# Editing a nanobody against a DUF4111 domain-containing protein

A cysteine sits on a helix of the target, a DUF4111 domain-containing protein, with valine, alanine and aspartate close by. This patch is where the starting nanobody is modelled to bind. Every structure and binding effect here is computed rather than measured.

Target: MRILLPSLVEGLGGDERNVLLTLARMLYTATTGRFTSKDQAAAWAKPLLSEAAADLLSYACLAYLGAVLDDWTDRGAQAVCLTDELTRRISALLD

Starting nanobody: EVQLLESGGGEVQPGGSLRLSCAASGFTVSSYYMHWYRQAPGKQREWVSTITPSGSTYYAESVKGRFTISRDNAKNTLYLQMSSLRAEDTAVYYCARDDRERGYSLVWGQGTLVTVKP

In silico complex, binder last:
Amino acid sequence: MRILLPSLVEGLGGDERNVLLTLARMLYTATTGRFTSKDQAAAWAKPLLSEAAADLLSYACLAYLGAVLDDWTDRGAQAVCLTDELTRRISALLD
Amino acid sequence: EVQLLESGGGEVQPGGSLRLSCAASGFTVSSYYMHWYRQAPGKQREWVSTITPSGSTYYAESVKGRFTISRDNAKNTLYLQMSSLRAEDTAVYYCARDDRERGYSLVWGQGTLVTVKP
């Protein structure tokens, strides 16, 4: 898990939905020792996050489910901030 | 007072290079998420690059491998090194400070124009 973080987050630009949902799954697994789907991991992670971060994760989940267009043109800075927060939380659990 | 003053824009030929600077005052650059954005004529402002407080860097797909974000903490200044410039990179470039406590609230500079001649 720790070894995959650098390569995953390096790919954020252009792959925001997948990166954010994969980080949510990794946080779930690091916290619980269990595996789950991308949409369930997102739902589980939202209460741990600020309202703005939870809204962005919800957007990624809706795009994954096909309910909204997968458009990150003006969400890049938000995606970075959420990526950095999720990465810090995962890393703290792996120590 | 928080201020962000961009400089270094200008005219350049395709394939050329420029370095943009963003001099910050009223806060410490390394304590914040710092972003570069750009706005081409008739288009929405788009995110270009970010440097985090820890120094991690992120790039939009359209600029990966060509642009490098950096900072000089002693000068309290953010940089964007641009290379292999293309006509599509023509835009006003803005630096922005992210208010991490409010999430998505940005403080903007005035912008600096980069023109890549076709």
């Amino acid at each position: 898990m720790r070894i995959l973080l650098p390569s995953l987050v390096e790919g954020l630009g252009g792959d925001e939905r997948n990166v954010l949902l994969t980080l949510a799954r990794m946080l779930y697994t690091a916290t619980t020792g269990r595996f789950t789907s991308k949409d369930q991991a997102a739902a589980w992670a939202k209460p741990l996050l600020s309202e703005a971060a939870a809204d962005l994760l919800s957007y990624a989940c809706l795009a994954y489910l096909g309910a909204v267009l997968d458009d990150w043109t003006d969400r890049g800075a938000q995606a970075v901030c959420l990526t950095d927060e999720l990465t810090r939380r995962i890393s703290a659990l792996l120590d | 007072e928080v201020q962000l003053l961009e400089s270094g824009g200008g005219e350049v030929q395709p394939g050329g290079s420029l370095r943009l600077s963003c001099a910050a005052s009223g806060f410490t650059v390394s304590s914040y998420y710092m972003h570069w954005y750009r706005q081409a004529p008739g288009k929405q402002r788009e995110w270009v690059s970010t440097i985090t407080p820890s120094g991690s860097t992120y790039y939009a797909e359209s600029v990966k491998g060509r642009f490098t974000i950096s900072r000089d903490n002693a000068k309290n200044t953010l940089y964007l090194q641009m290379s292999s410039l293309r006509a599509e990179d023509t835009a006003v470039y803005y630096c922005a400070r992210d208010d991490r406590e409010r999430g998505y609230s940005l403080v903007w500079g005035q912008g600096t124009l980069v023109t890549v001649k076709p």

Numbering is sequential along each chain, without an antibody scheme. Each mutant edits the parent sequence, meaning the best nanobody so far.

## 1. Tyr104→Asp

Problem: The binder's Tyr104, in CDR3, rests against target Ala52 and Gln78. What happens with aspartate there?

Solution: Predicted affinity decreases. Asp104 makes no lasting contact, probably because a short, charged side chain covers this patch poorly.

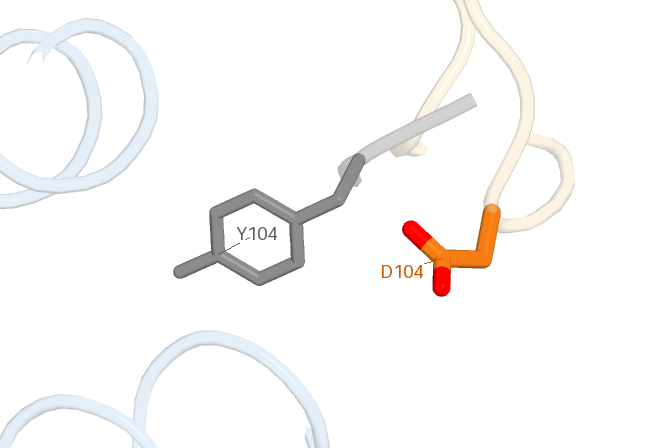
Tyr104→Asp, with the old binder overlaid on the new pose, the old side chain gray and the new orange; target residues, blue in close-ups, are too distant to appear. Here and below, any dashes link polar atoms that lie close in one sampled model; the text goes by what most predictions agree on, which may be fewer bonds.

## 2. Tyr104→Phe

Problem: What if the same tyrosine, beside target Ala52 and Gln78, becomes phenylalanine?

Solution: The mutant ranks about level, so tyrosine stays. Phe104 still touches Gln78, suggesting that the hydroxyl contributes little.

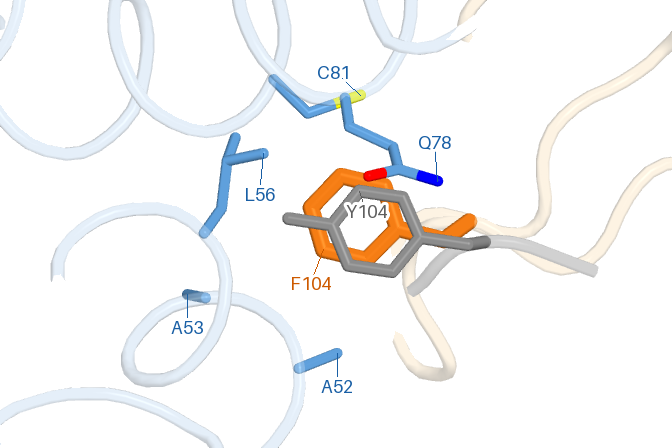
Tyr104→Phe with target Ala52, Ala53, Leu56, Gln78 and Cys81.

## 3. Tyr33→Leu

Problem: In CDR1, Tyr33 lies against target Cys81 and Asp84 and hydrogen-bonds to Asp84 and Arg88. How does leucine compare?

Solution: The predicted loss is large, and the binder cannot be placed reliably. A purely nonpolar side chain may suit these charged neighbours poorly.

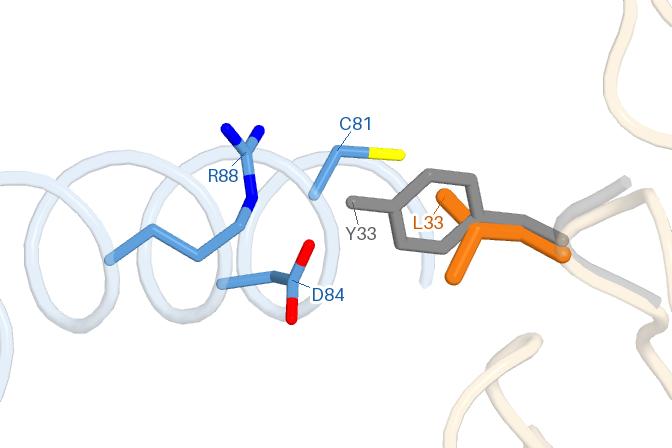
Tyr33→Leu with target Cys81, Asp84 and Arg88.

## 4. Thr50→Ile

Problem: Thr50 in CDR2 contacts target Val80. What does isoleucine do here?

Solution: It ranks far lower, with no dependable binding mode. Isoleucine keeps threonine's branching but lacks its hydroxyl, which may matter at this position.

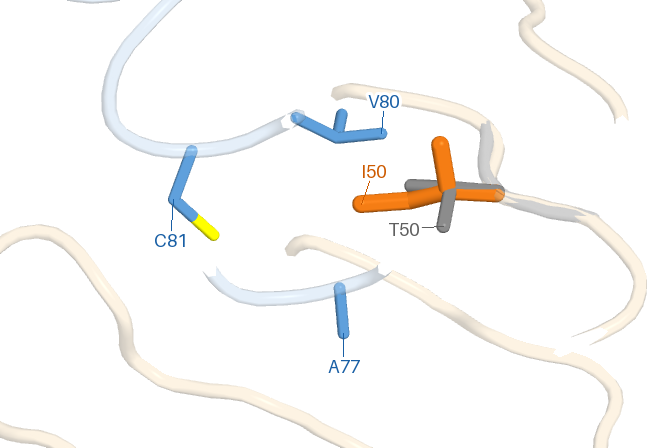
Tyr-adjacent edit Thr50→Ile, overlaid on the parent's pose, with target Ala77, Val80 and Cys81.

## 5. His35→Gly

Problem: His35 in CDR1 covers target Ala77. What follows when glycine replaces it?

Solution: Predicted affinity decreases sharply, and the pose becomes uncertain. Removing the side chain plausibly leaves a gap over the small alanine and loosens the binder's backbone.

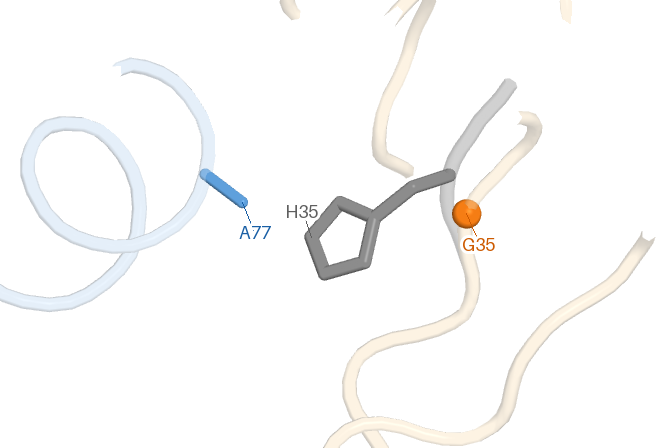
His35→Gly with target Ala77.

## 6. Tyr33→Ile

Problem: How does isoleucine fare in place of Tyr33, which meets target Cys81, Asp84 and Arg88?

Solution: The mutant underperforms badly in silico and yields no convincing complex. As with leucine, hydrocarbon beside charged residues is a possible cause.

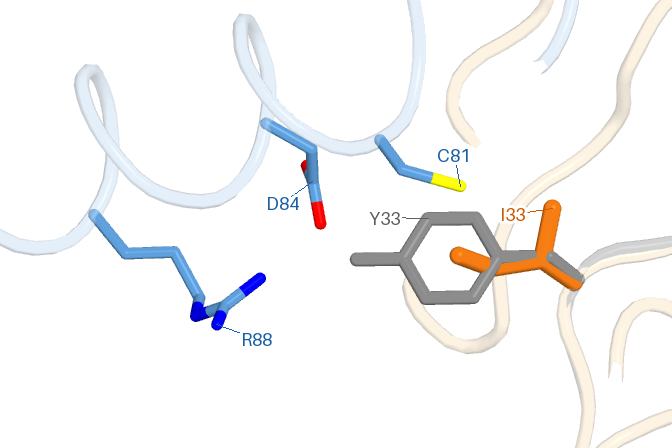
Tyr33→Ile, overlaid on the parent's pose, with target Cys81, Asp84 and Arg88.

## 7. Tyr33→Asn

Problem: What if Tyr33, still facing target Cys81, Asp84 and Arg88, becomes asparagine?

Solution: The predicted gain is large, and this mutant becomes the parent sequence. Asn33 only grazes target Val80, Cys81 and Asp84. The binder's framework Tyr37, however, now leans on target Asp74 and hydrogen-bonds to the backbones of Asp74 and Ala77. Binder Trp47 leaves target Ala77 and Val80, while binder Tyr58 leaves target Thr83. A small, neutral, polar residue seems to let the nanobody settle differently, improving contacts away from the edit.

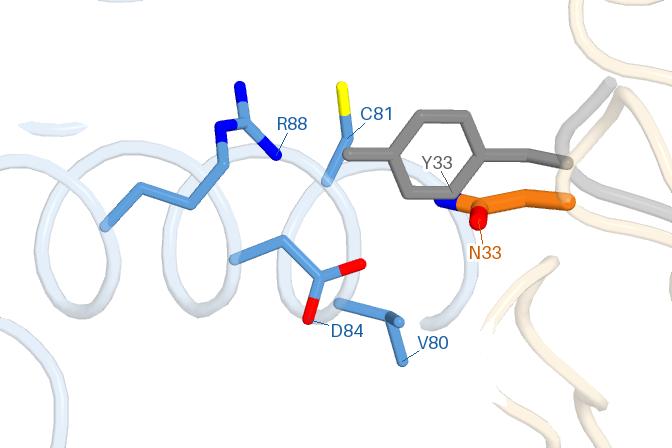
Tyr33→Asn with target Val80, Cys81, Asp84 and Arg88.

## 8. Thr50→Leu

Problem: In the new parent sequence, Thr50 still meets target Val80. What is the effect of leucine?

Solution: The predicted effect is strongly negative, with no trustworthy pose. Leucine branches differently from isoleucine, but both add bulk and remove the hydroxyl, so either change could be responsible.

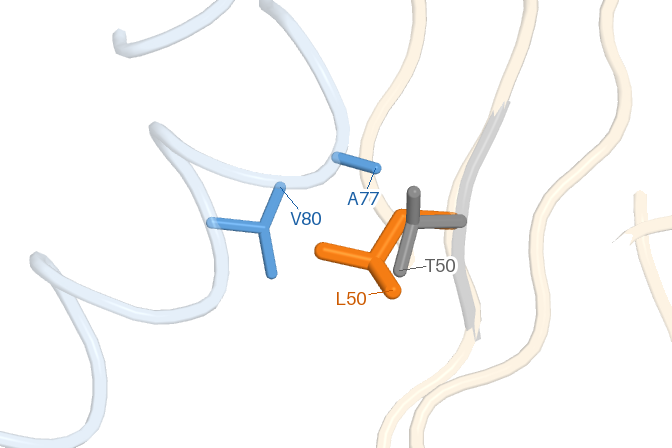
Thr50→Leu, overlaid on the parent's pose, with target Ala77 and Val80.

## 9. Tyr58→Arg

Problem: Tyr58 in CDR2 lies across target Leu12 and Val80. How does arginine fare there?

Solution: The mutant ranks far lower, and its placement is unresolved. A flexible, charged side chain is probably a poor substitute for a ring on this hydrophobic surface.

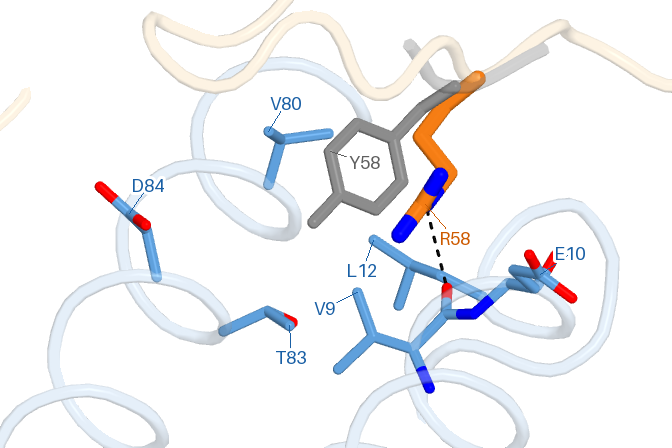
Tyr58→Arg with target residues including Val9, Leu12 and Val80.

## 10. Asn33→His

Problem: The binder's Asn33 only brushes target Val80, Cys81 and Asp84. What changes with histidine?

Solution: Predicted affinity decreases steeply. His33 presses against Cys81 and Asp84 and hydrogen-bonds to the latter, and binder Trp47 regains target Ala77 and Val80. Yet binder Tyr37 loses its packing against target Asp74 and its backbone hydrogen bonds. The ring appears to restore the earlier arrangement, gaining local contacts at the expense of more valuable ones.

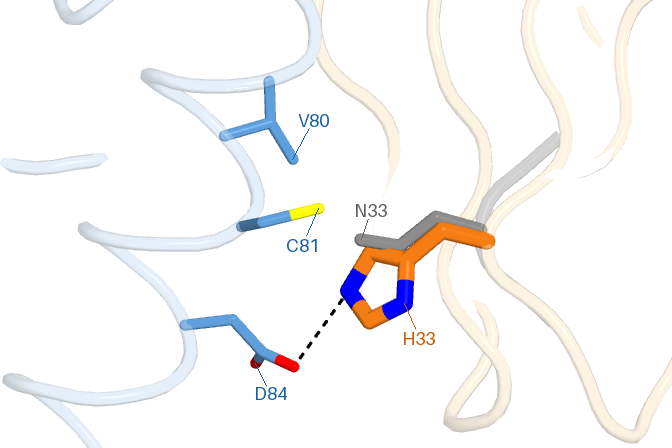
Asn33→His with target Val80, Cys81 and Asp84.

## 11. Asp98→Glu

Problem: Asp98 in CDR3 has no persistent contact with the target. What does the longer glutamate do?

Solution: The result is a predicted loss. Glu98 just reaches target Cys81, while binder Tyr37 loses its hydrogen bond to the backbone of target Asp74. The extra length may nudge the interface out of position.

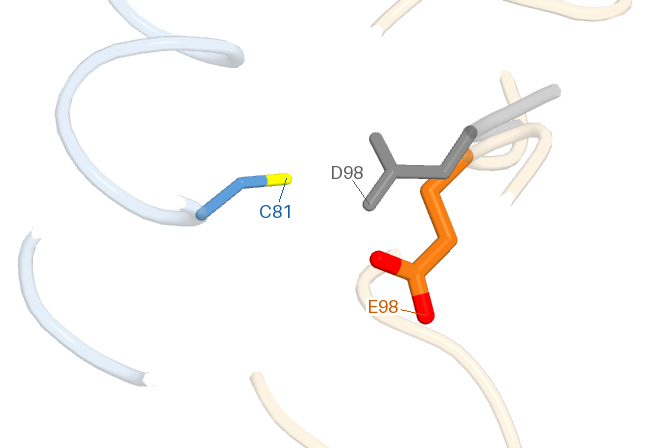
Asp98→Glu with target Cys81.

## 12. Asn33→Asp

Problem: Asn33 skims target Val80, Cys81 and Asp84. How does the similarly shaped aspartate compare?

Solution: It underperforms by a wide margin in silico, leaving the pose in doubt. Repulsion from target Asp84 is a likely reason, so small size alone seems insufficient.

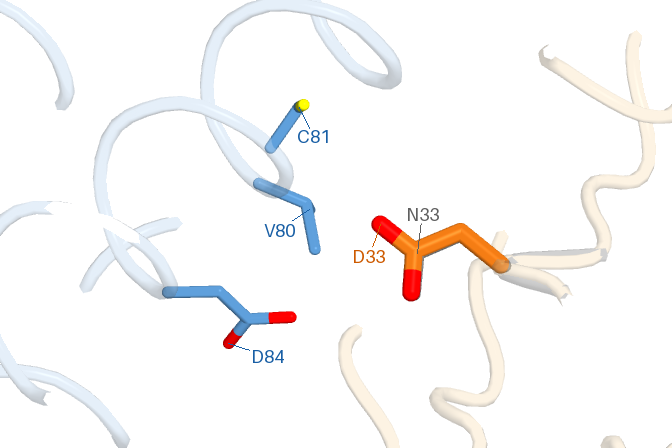
Asn33→Asp, overlaid on the parent's pose, with target Val80, Cys81 and Asp84.

## 13. Thr50→Val

Problem: What happens when Thr50, against target Val80, becomes valine?

Solution: A large predicted loss follows, without a reliable complex. Valine is nearly threonine's size, which points to the missing hydroxyl more than to bulk. No hydrogen bond from Thr50 to the target is seen, so the contacts leave its role unexplained.

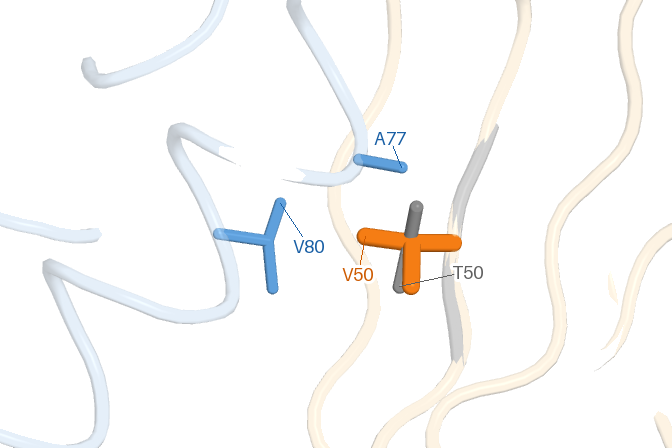
Thr50→Val, overlaid on the parent's pose, with target Ala77 and Val80.

## 14. Tyr58→Ala

Problem: Tyr58 spans target Leu12 and Val80. What is the effect of alanine?

Solution: The predicted effect is strongly negative. Ala58 makes only faint contact with target Val9, and binder Tyr37 loses its hydrogen bond to the backbone of target Asp74. The ring may both cover the hydrophobic patch and steady the wider interface.

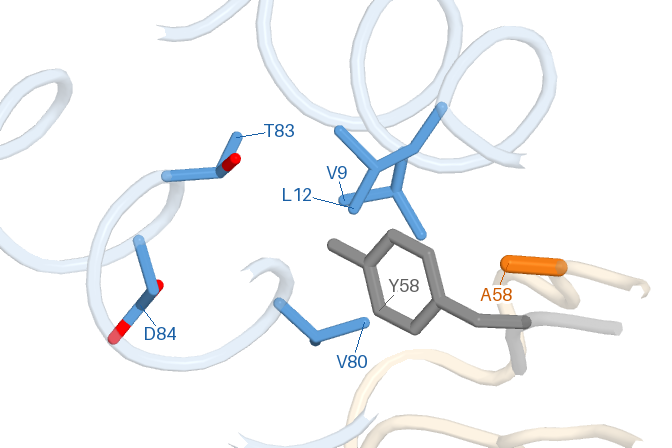
Tyr58→Ala with target residues including Val9, Leu12 and Val80.

## 15. Thr52→Ile

Problem: Thr52 in CDR2 lightly touches target Val80 and Asp84. How does isoleucine fare?

Solution: Predicted affinity increases, and the edit joins Asn33 in the parent sequence. Ile52 touches the same residues just as lightly, so the contacts do not explain the gain. Extra nonpolar surface near Val80 is one possibility.

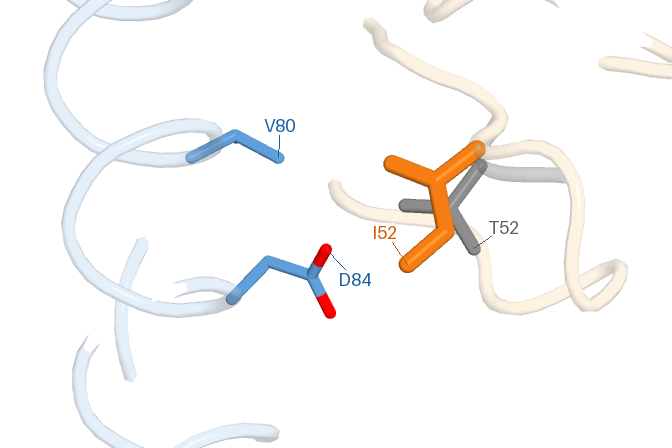
Thr52→Ile with target Val80 and Asp84.

## 16. Thr50→Val

Problem: With Ile52 now in the binder, Thr50 remains against target Val80. What does valine do in this setting?

Solution: Again the mutant ranks far lower and has no well-defined pose. The apparent need for threonine persists despite the nearby edit.

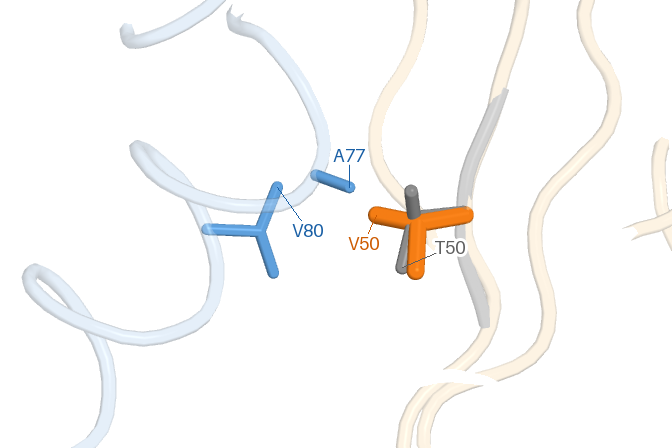
Thr50→Val, overlaid on the parent's pose, with target Ala77 and Val80.

## 17. Leu106→Ile

Problem: Leu106 in CDR3 sits against target Ala77. How does its isomer isoleucine compare?

Solution: Predicted affinity decreases greatly, and no credible binding mode emerges. Moving the branch closer to the backbone may spoil the fit around Ala77 or alter the loop's shape.

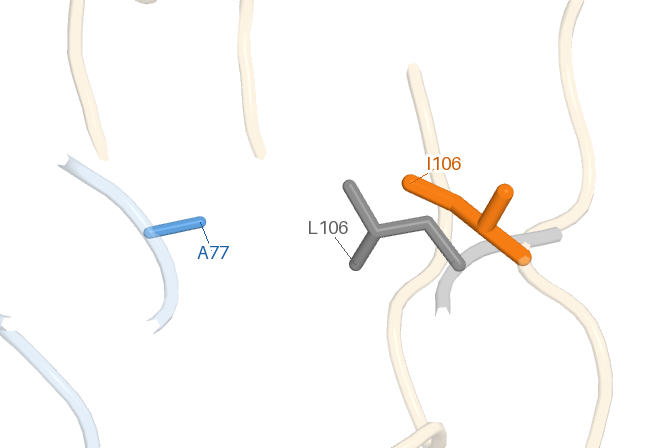
Leu106→Ile with target Ala77.

## 18. Tyr104→Ile

Problem: Tyr104 now contacts target Ala52, Ala53, Gln78 and Cys81. What happens with isoleucine?

Solution: Predicted affinity is essentially unchanged, and the parent sequence keeps tyrosine. Ile104 retains only Ala52, suggesting that a sizeable uncharged side chain suffices and the other contacts add little.

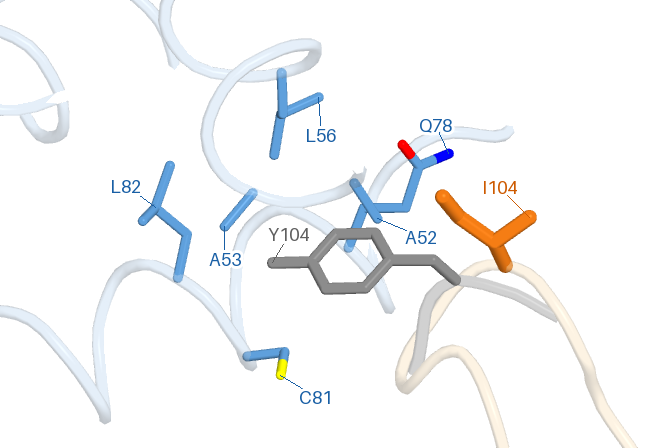
Tyr104→Ile with target residues including Ala52, Ala53, Gln78 and Cys81.

## 19. Tyr58→Leu

Problem: What if leucine replaces Tyr58 over target Leu12 and Val80?

Solution: The mutant underperforms severely in silico, with an uncertain pose. Hydrophobicity alone appears insufficient, and tyrosine's reach or flat face may be what counts.

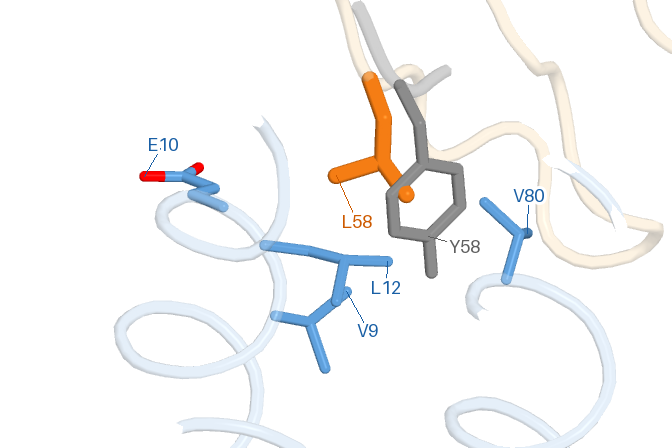
Tyr58→Leu with target Val9, Glu10, Leu12 and Val80.

## The resulting design

The best design carries Tyr33→Asn/Thr52→Ile. It ranks far higher than the start, and its interface is predicted with confidence.

Final sequence: EVQLLESGGGEVQPGGSLRLSCAASGFTVSSYNMHWYRQAPGKQREWVSTIIPSGSTYYAESVKGRFTISRDNAKNTLYLQMSSLRAEDTAVYYCARDDRERGYSLVWGQGTLVTVKP

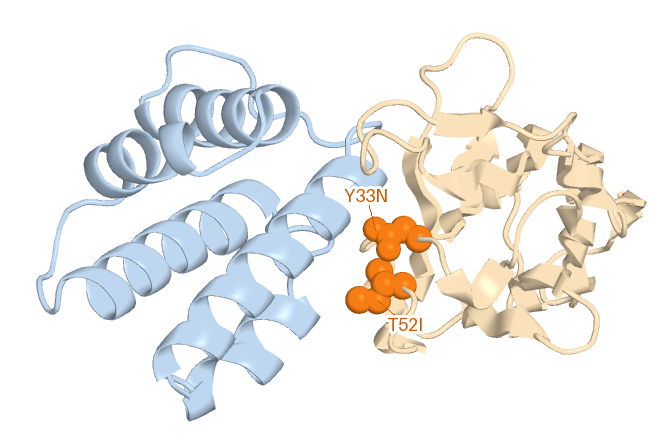
The whole final complex, with the target pale blue, the binder pale orange and the Tyr33→Asn/Thr52→Ile side chains as orange spheres.

## What does this target want from a binder?

The predictions favor a close fit around target Ala77 and Val80. The binder's His35, Tyr37 and Leu106 surround the alanine, while its Thr50 and Tyr58 meet the valine, with Tyr58 also reaching target Leu12.

The framework supplies hydrogen bonds to the target's backbone: Tyr37 to target Asp74 and Ala77, Lys64 to target Gly13, and the main chain of Trp47 to target Thr73. Binder Gln44 and Glu46 also rest against that threonine. None of these framework residues is edited, so their value is inferred, but the Tyr37 bond to Asp74 appears with the largest predicted gain and vanishes in several losses.

Among the side chains tried, the predictions favor small, neutral, polar asparagine at binder position 33, histidine at 35, threonine at 50, isoleucine at 52, aromatic tyrosine at 58 and leucine at 106. Position 104 is more tolerant, accepting tyrosine, phenylalanine or isoleucine.

They disfavor aspartate at 33 or 104, rings or aliphatic side chains at 33, aliphatic replacements at 50, loss of the ring at 35 or 58, a longer acid at 98 and a shifted branch at 106. They also caution against gaining a local contact at the cost of hydrogen bonds elsewhere in the interface.